# Reading mutations in a minibinder for DNA polymerase III subunit chi

The starting design is an 85-residue helical minibinder that lies across helices and strands of its target, the chi subunit of DNA polymerase III from Gammaproteobacteria. Every structure and outcome here comes from computation rather than measurement.

Starting design: MRRYRRSRRNVEEFEDLAQMTDEEAVEAMAGIDAETFVDMAASFADAGGDEGDVSLLLFFYSFEYPEAAEEIEELQAVLEEEARQ

Target: MTQVEFYIMEDERPRAAFRHSVALIQKAFQSNRKVFIHTESKRDAEAMDEILWTQDPSSFLPHTLHGDAPGINAPIEIGYGELPSLRPDILINLTSEVPHFHGQFERLIEFVCGDEERKEKARERFKFYRDRGYPLQHYKVES

Here is the predicted structure of the unmutated complex.
């Protein structure tokens, strides 16, 4: 049964969610879990890819940007509307919508920033998961 | 150790929130302090209230009172532990 976790970001900037997801990805990788990072656009996927390459130089996270390395089965994959190449253990949702493929993971990670439009969309996503019986938790992330 | 104040009035007040529209519930929550709100949620849960309603309203409240995050997380942990038994 997929566990859904909402991270409520005190920092309202979009990159706060991207940067926090790195910490979650690091923990997942250390636990031998496969991660798919679902982004809203190619531009966002490239931004996430850059963050993964340029964060802590002492840390290495093997990952692929969907379409850049065909045939590579890295444990971390970034996409922007495509289905995951491998069945991931963890989905990280960096979009404002419920992913079409929401029901087949160990964990589904959601983010909420503080602006009113994003809060409203997050309430809609939370209700979507609640109505389908997903276990739900939420956490505040302080800056 | 946090003990939640439970009462029939708290059950009824939380139940009223659960029957509102999202917009109405969010607006009504703005007048409720965090200590009172978690007591209401705990009362409703103890009375056999719908777990989904509790989860949803705790989530909504966390947007209105981000300073209450610790109190809400404590309640979530208590309710999760009780659900496992």
């Amino acid at each position: 049964m997929t566990q859904v976790e909402f991270y409520i970001m005190e920092d309202e900037r979009p990159r706060a969610a991207f940067r926090h997801s790195v910490a979650l990805i690091q923990k997942a990788f250390q636990s031998n879990r496969k991660v798919f990072i679902h982004t809203e656009s190619k531009r966002d996927a490239e931004a996430m890819d850059e963050i993964l390459w340029t964060q802590d130089p002492s840390s290495f996270l093997p990952h692929t940007l969907h379409g850049d390395a065909p045939g590579i089965n890295a444990p971390i994959e970034i996409g922007y509307g495509e289905l995951p190449s491998l069945r991931p253990d963890i989905l990280i949702n960096l979009t404002s919508e419920v992913p079409h493929f929401h029901g087949q993971f160990e964990r589904l990670i959601e983010f909420v920033c503080g602006d009113e439009e994003r809060k409203e969309k997050a309430r809609e996503r939370f209700k979507f998961y609640r109505d389908r019986g997903y276990p739900l938790q939420h956490y505040k992330v302080e800056s | 150790m946090r003990r939640y104040r439970r009462s029939r009035r708290n059950v009824e007040e939380f139940e009223d929130l659960a029957q509102m529209t999202d917009e109405e519930a969010v607006e009504a929550m703005a007048g409720i302090d965090a200590e009172t709100f978690v007591d209401m949620a705990a009362s409703f849960a103890d009375a056999g209230g719908d777990e989904g309603d509790v989860s949803l309203l705790l989530f909504f409240y966390s947007f209105e009172y981000p300073e209450a995050a610790e109190e809400i997380e404590e309640l979530q942990a208590v309710l999760e532990e009780e659900a496992r038994q």

The binder's helix 4 sets L56, F59, F60 and F63 against a surface that includes target F6, I8, V112, R123 and F126. Binder D22, D53 and E64 form salt bridges with target K127, R130 and R123, respectively. The following loop and helix 5 run beside the target strand from Q137 to K140. This is the first working design, and each mutant is made from and compared with the current one.

## 1. E73→R

Does E73→R improve affinity? No, predicted affinity drops. In helix 5, binder E73 accepts a hydrogen bond from the backbone of target K140. An arginine side chain cannot take that role, which may explain the loss, though the mutant cannot be placed reliably.

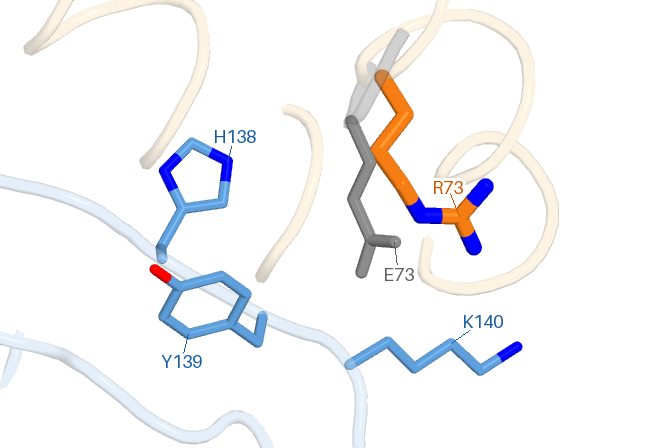
E73→R near target H138, Y139 and K140, with the old side chain gray, the new one orange and target residues blue. In every panel, a dashed line is a polar contact in that particular model; a bond that most other predictions lack is treated as absent in the text.

## 2. E67→L

Is the E67→L mutant at least as good as the working design? Yes, it is predicted to surpass it, and it becomes the working design. Binder E67, in the loop, only grazes target K140, whereas L67 makes a backbone hydrogen bond to it. Binder L56, L58 and A69 gain contacts with target R130, H138 and E142, respectively, while binder S55 leaves target F126 and binder F59 leaves target A122. Since the new bond uses the main chain, leucine may help by resettling the loop.

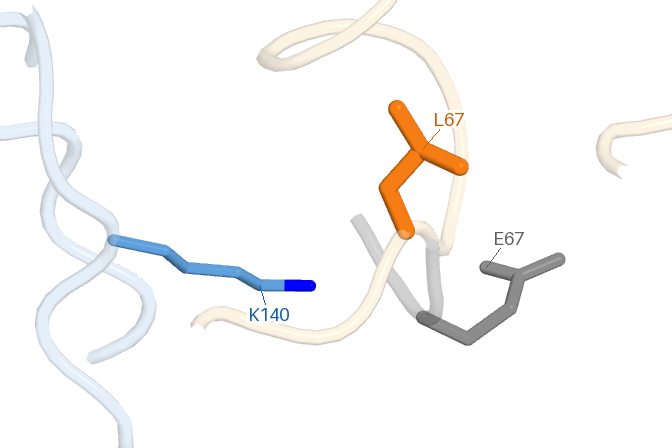
E67→L beside target K140.

## 3. S62→H

Does the S62→H mutant bind more tightly or more loosely? Far more loosely, by prediction. Binder S62, in helix 4, hydrogen-bonds to target H138, and with histidine the model finds no dependable arrangement. The larger ring may not fit among its present neighbors.

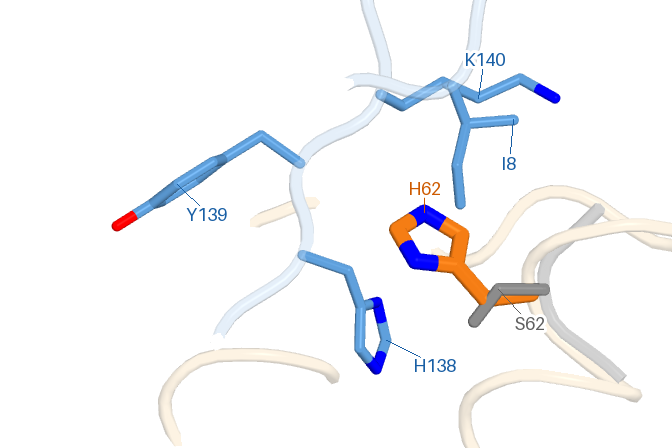
S62→H near target I8, H138, Y139 and K140.

## 4. F60→L

Is binding preserved with F60→L? Yes, predicted binding is essentially preserved, and the working design keeps F60. Both side chains rest against target R123 from helix 4, suggesting that this contact does not need an aromatic ring.

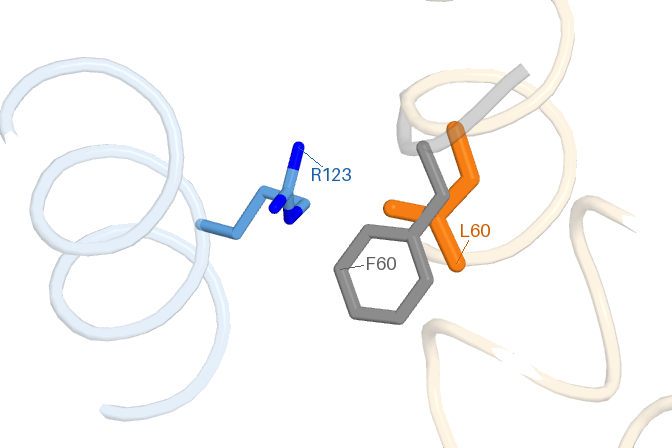
F60→L beside target R123.

## 5. E64→R

Could E64→R raise affinity? No, computed affinity falls sharply. Binder E64, in helix 4, forms a salt bridge with target R123, although it also lies near the like-charged target E116. The mutant has no trustworthy placement. Trading attraction to R123 for repulsion probably outweighs any relief near E116.

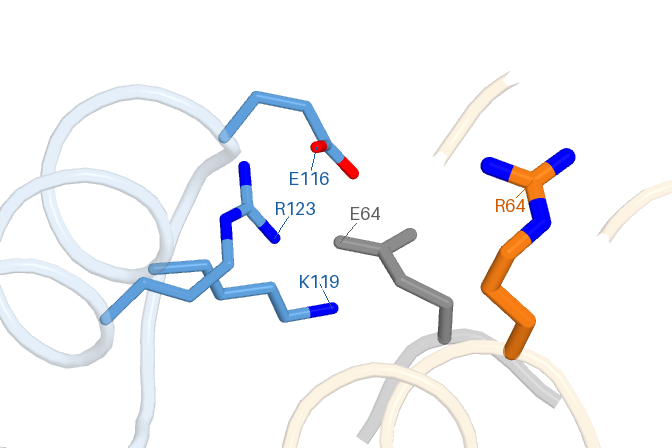
E64→R among target E116, K119 and R123.

## 6. V26→I

Does V26→I clear the bar set by the working design? Yes, it is predicted to exceed it and is carried forward. From helix 2, valine and isoleucine both lean on target R123. The extra carbon may fit more snugly along the arginine, but the unchanged contacts do not explain the gain.

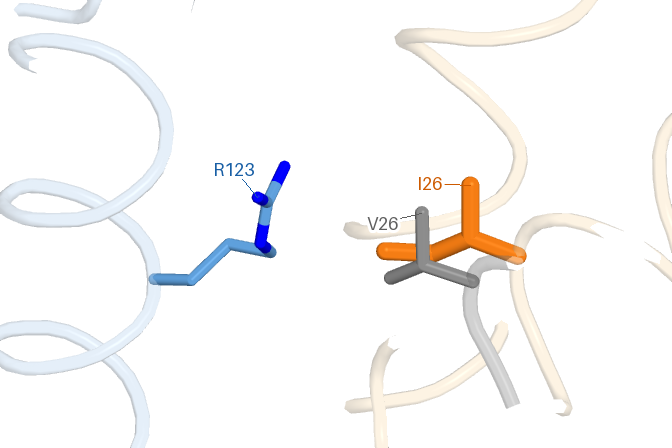
V26→I beside target R123.

## 7. A69→S

Does A69→S tighten or loosen binding? It loosens modelled binding. Binder A69, in helix 5, nestles against target K140 and E142 and makes a backbone hydrogen bond to the latter. Serine hardly reaches either, so a polar hydroxyl seems less suited to this spot. Binder F63 also loses target I8, although binder E64 picks up a salt bridge to target R123.

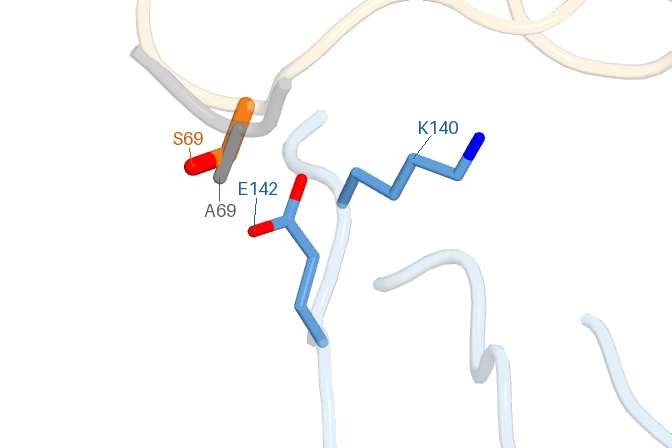
A69→S near target K140 and E142.

## 8. L56→G

Does binding hold up under L56→G? No, predicted binding is greatly reduced. Binder L56 covers target F126 and K127, and the mutant cannot be positioned with confidence. Glycine removes that nonpolar surface and may also destabilize helix 4.

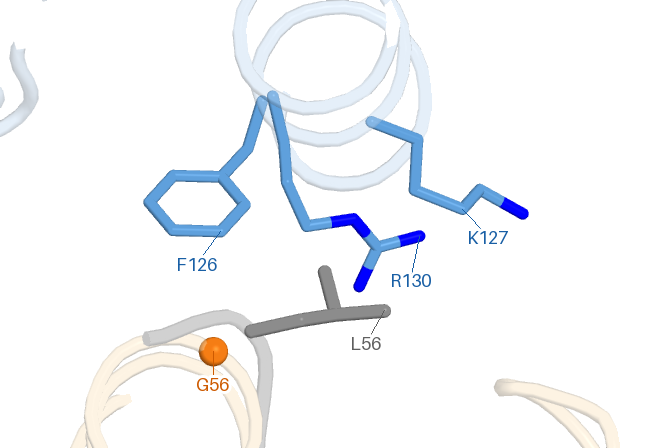
L56→G near target F126, K127 and R130.

## 9. F63→V

Does affinity improve with F63→V? Yes, predicted affinity improves, and this mutant becomes the working design. In helix 4, valine keeps phenylalanine's contacts with target I8 and V112 and touches target K119 instead of R123. Binder E64 regains its salt bridge with target R123, while also approaching target E116. A smaller nonpolar side chain may let the helix seat more comfortably.

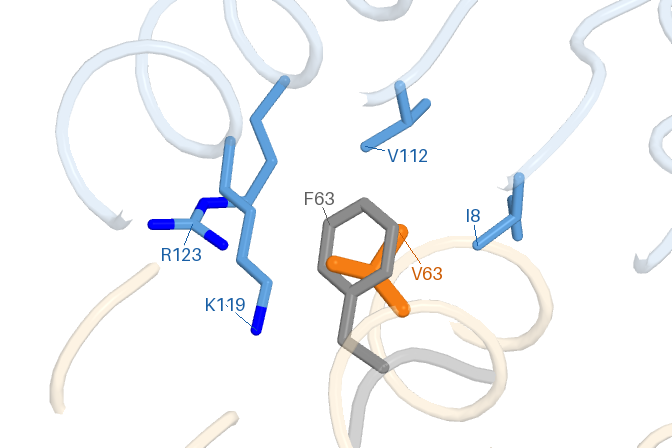
F63→V among target I8, V112, K119 and R123.

## 10. P66→W

Does the P66→W mutant measure up to the working design? No, it is predicted to fall far short. Binder P66 has no persistent target contact at this stage, whereas tryptophan lies against target E10 and K140. Binder L56 gains target R130, but binder E73 loses target Y139. Proline may shape the loop leading into helix 5, a role that added contact would not replace.

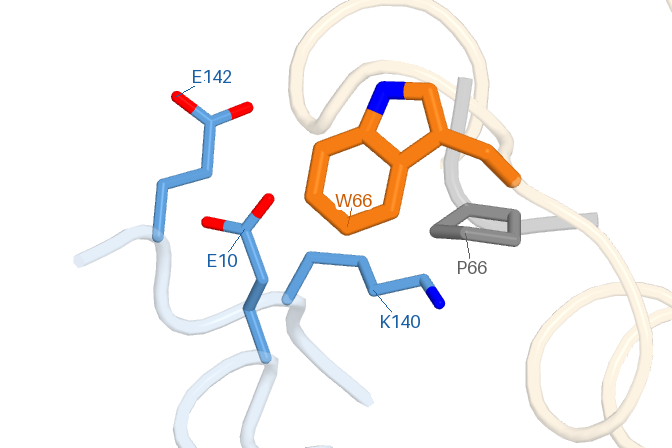
P66→W near target E10, K140 and E142.

## 11. F59→Y

Is binding tighter or looser with F59→Y? Much looser in the model. Binder F59 reaches from helix 4 into a pocket formed by target F6, I8, V112, R123, F126 and H138. No reliable complex emerges for the mutant, perhaps because tyrosine's hydroxyl is costly to bury in such largely nonpolar surroundings.

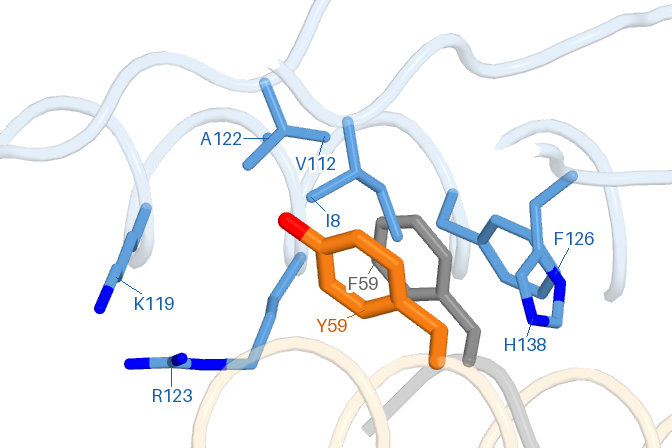
F59→Y laid onto the earlier design's pose, among target I8, V112, R123, F126 and H138.

## 12. L56→Y

Is binding maintained with L56→Y? No, predicted binding is reduced. Tyrosine keeps leucine's contacts with target F126 and K127 and adds target R123 and R130. However, binder I26 loses R123, and binder D22 stops packing against K127, pairing with R123 and nearing the like-charged target E124. The bulky ring seems to gain its contacts at the expense of helix 2.

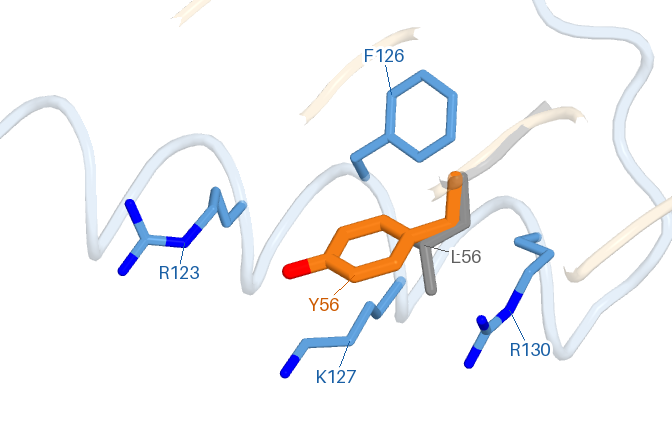
L56→Y among target R123, F126, K127 and R130.

## 13. E73→K

Would E73→K improve affinity? No, computed affinity drops. Binder E73 now rests against target Y139, while lysine finds no lasting partner and binder A69 loses target K140. Together with the arginine mutant, this suggests that positive charge is unwelcome so near K140.

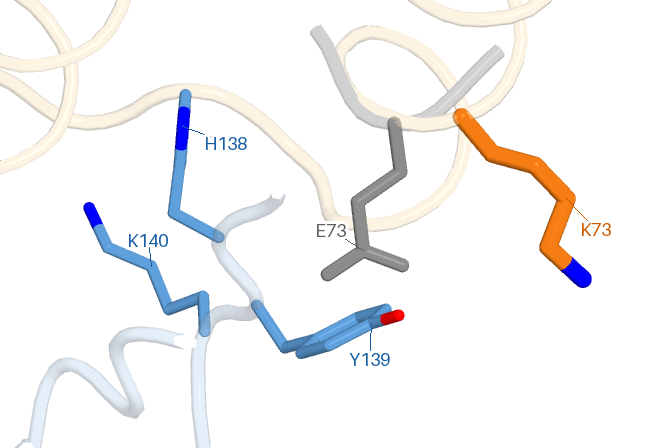
E73→K near target H138, Y139 and K140.

## 14. L58→N

Does L58→N at least match the working design? No, it is predicted to miss by a wide margin. Binder L58 lies against target H138, and the mutant's placement is uncertain. Asparagine is polar and a poorer helix former, so it could weaken both this contact and helix 4.

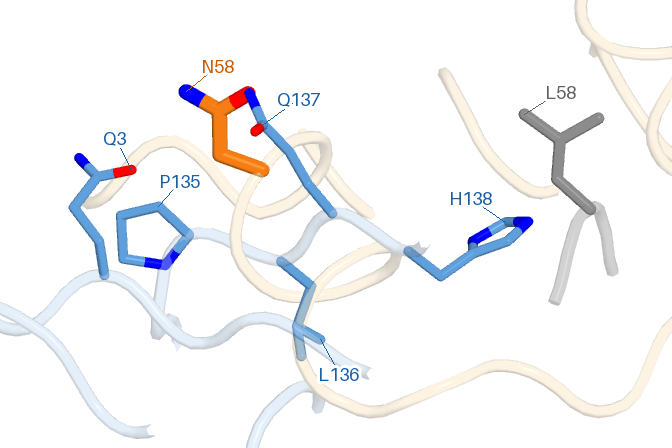
L58→N laid onto the earlier design's pose, near target Q3, P135, L136, Q137 and H138.

## 15. S62→H

On the present working design, does S62→H make binding tighter or looser? Tighter, by prediction, and the mutation is carried forward. Like serine, histidine touches and hydrogen-bonds to target H138, but it also reaches target I8 and Y139. Binder L56 gains target R130, and binder P66 gains a backbone hydrogen bond to target K140. In exchange, binder F59 leaves I8, and binder I72 and Q76 give up interactions with H138.

The same mutation fares far worse in mutant 3, which lacks V26→I + F63→V. Shrinking the adjacent binder residue 63 plausibly makes room for histidine, but no mutant separates the two background changes.

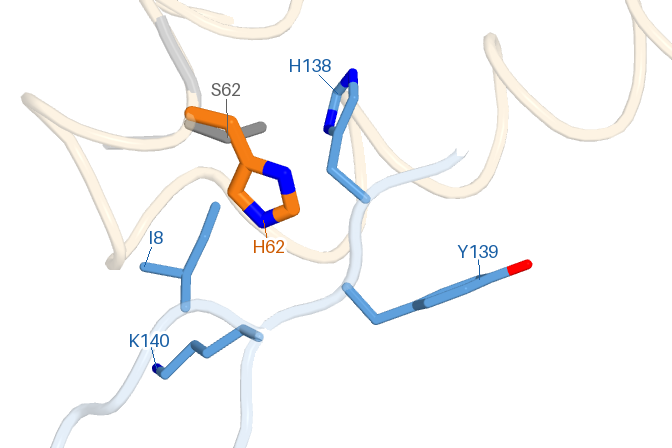
S62→H among target I8, H138, Y139 and K140.

## 16. F59→Y

With binder H62 in place, is binding preserved under F59→Y? No, predicted binding is again greatly reduced. Tyrosine still meets target F6, R123, F126 and H138, but both it and binder V63 lose target V112. Binder D22 and G52 lose contacts with target K127 and R130, respectively. New contacts with target K119 and K140 apparently cannot offset a hydroxyl that unsettles the pocket.

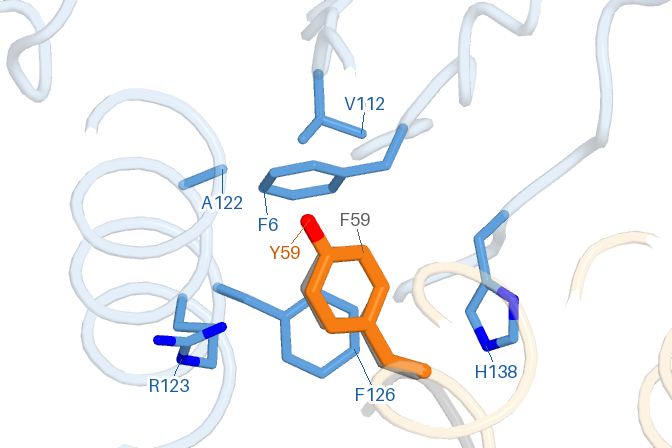
F59→Y among target F6, V112, A122, R123, F126 and H138.

## 17. L56→V

Does L56→V improve affinity? No, predicted affinity is about steady, so binder L56 stays. Valine touches the same target F126, K127 and R130, suggesting that a somewhat smaller aliphatic side chain is enough.

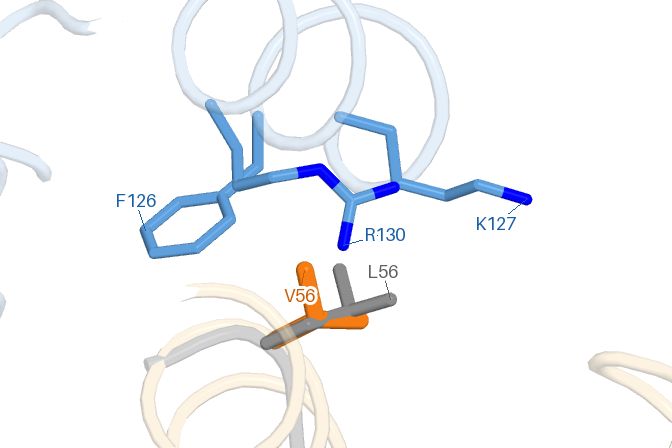
L56→V beside target F126, K127 and R130.

## What the target favors

The best design carries V26→I + S62→H + F63→V + E67→L. Its interface is modelled with confidence, and it is predicted to bind far better than the starting design.

Final design: MRRYRRSRRNVEEFEDLAQMTDEEAIEAMAGIDAETFVDMAASFADAGGDEGDVSLLLFFYHVEYPLAAEEIEELQAVLEEEARQ

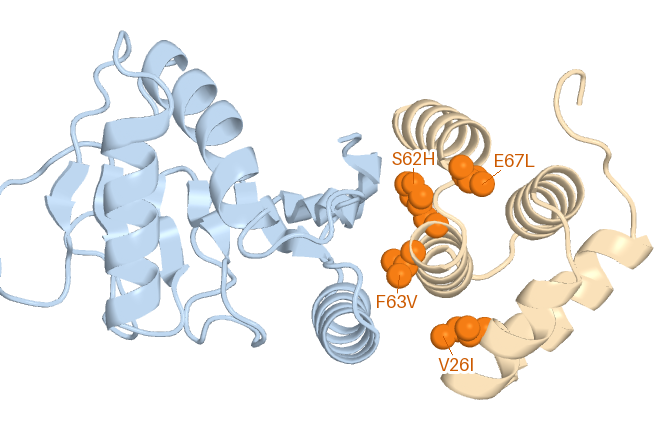
The whole final complex, with the target pale blue, the binder pale orange and side chains that differ from the start as orange spheres.

The predictions favor a largely nonpolar face on binder helix 4. It has phenylalanine at 59 for the pocket around target F6, V112 and F126, leucine or valine at 56, and leucine at 58. Valine is preferred to phenylalanine at 63, while 60 accepts phenylalanine or leucine. Histidine at 62 suits target H138 when binder I26 and V63 are present.

Around that face, the predictions favor isoleucine at binder 26 and glutamate at 64, both against target R123, and the model retains the salt bridge from binder D22 to target K127. Along the target strand, they favor binder P66, L67, A69 and E73, a stretch that makes hydrogen bonds involving the backbone.

They argue against arginine at binder 64, positive charge at 73, tyrosine at 59, glycine or tyrosine at 56, asparagine at 58, serine at 69 and tryptophan at 66. A larger side chain that touches more of this target does not necessarily improve predicted binding.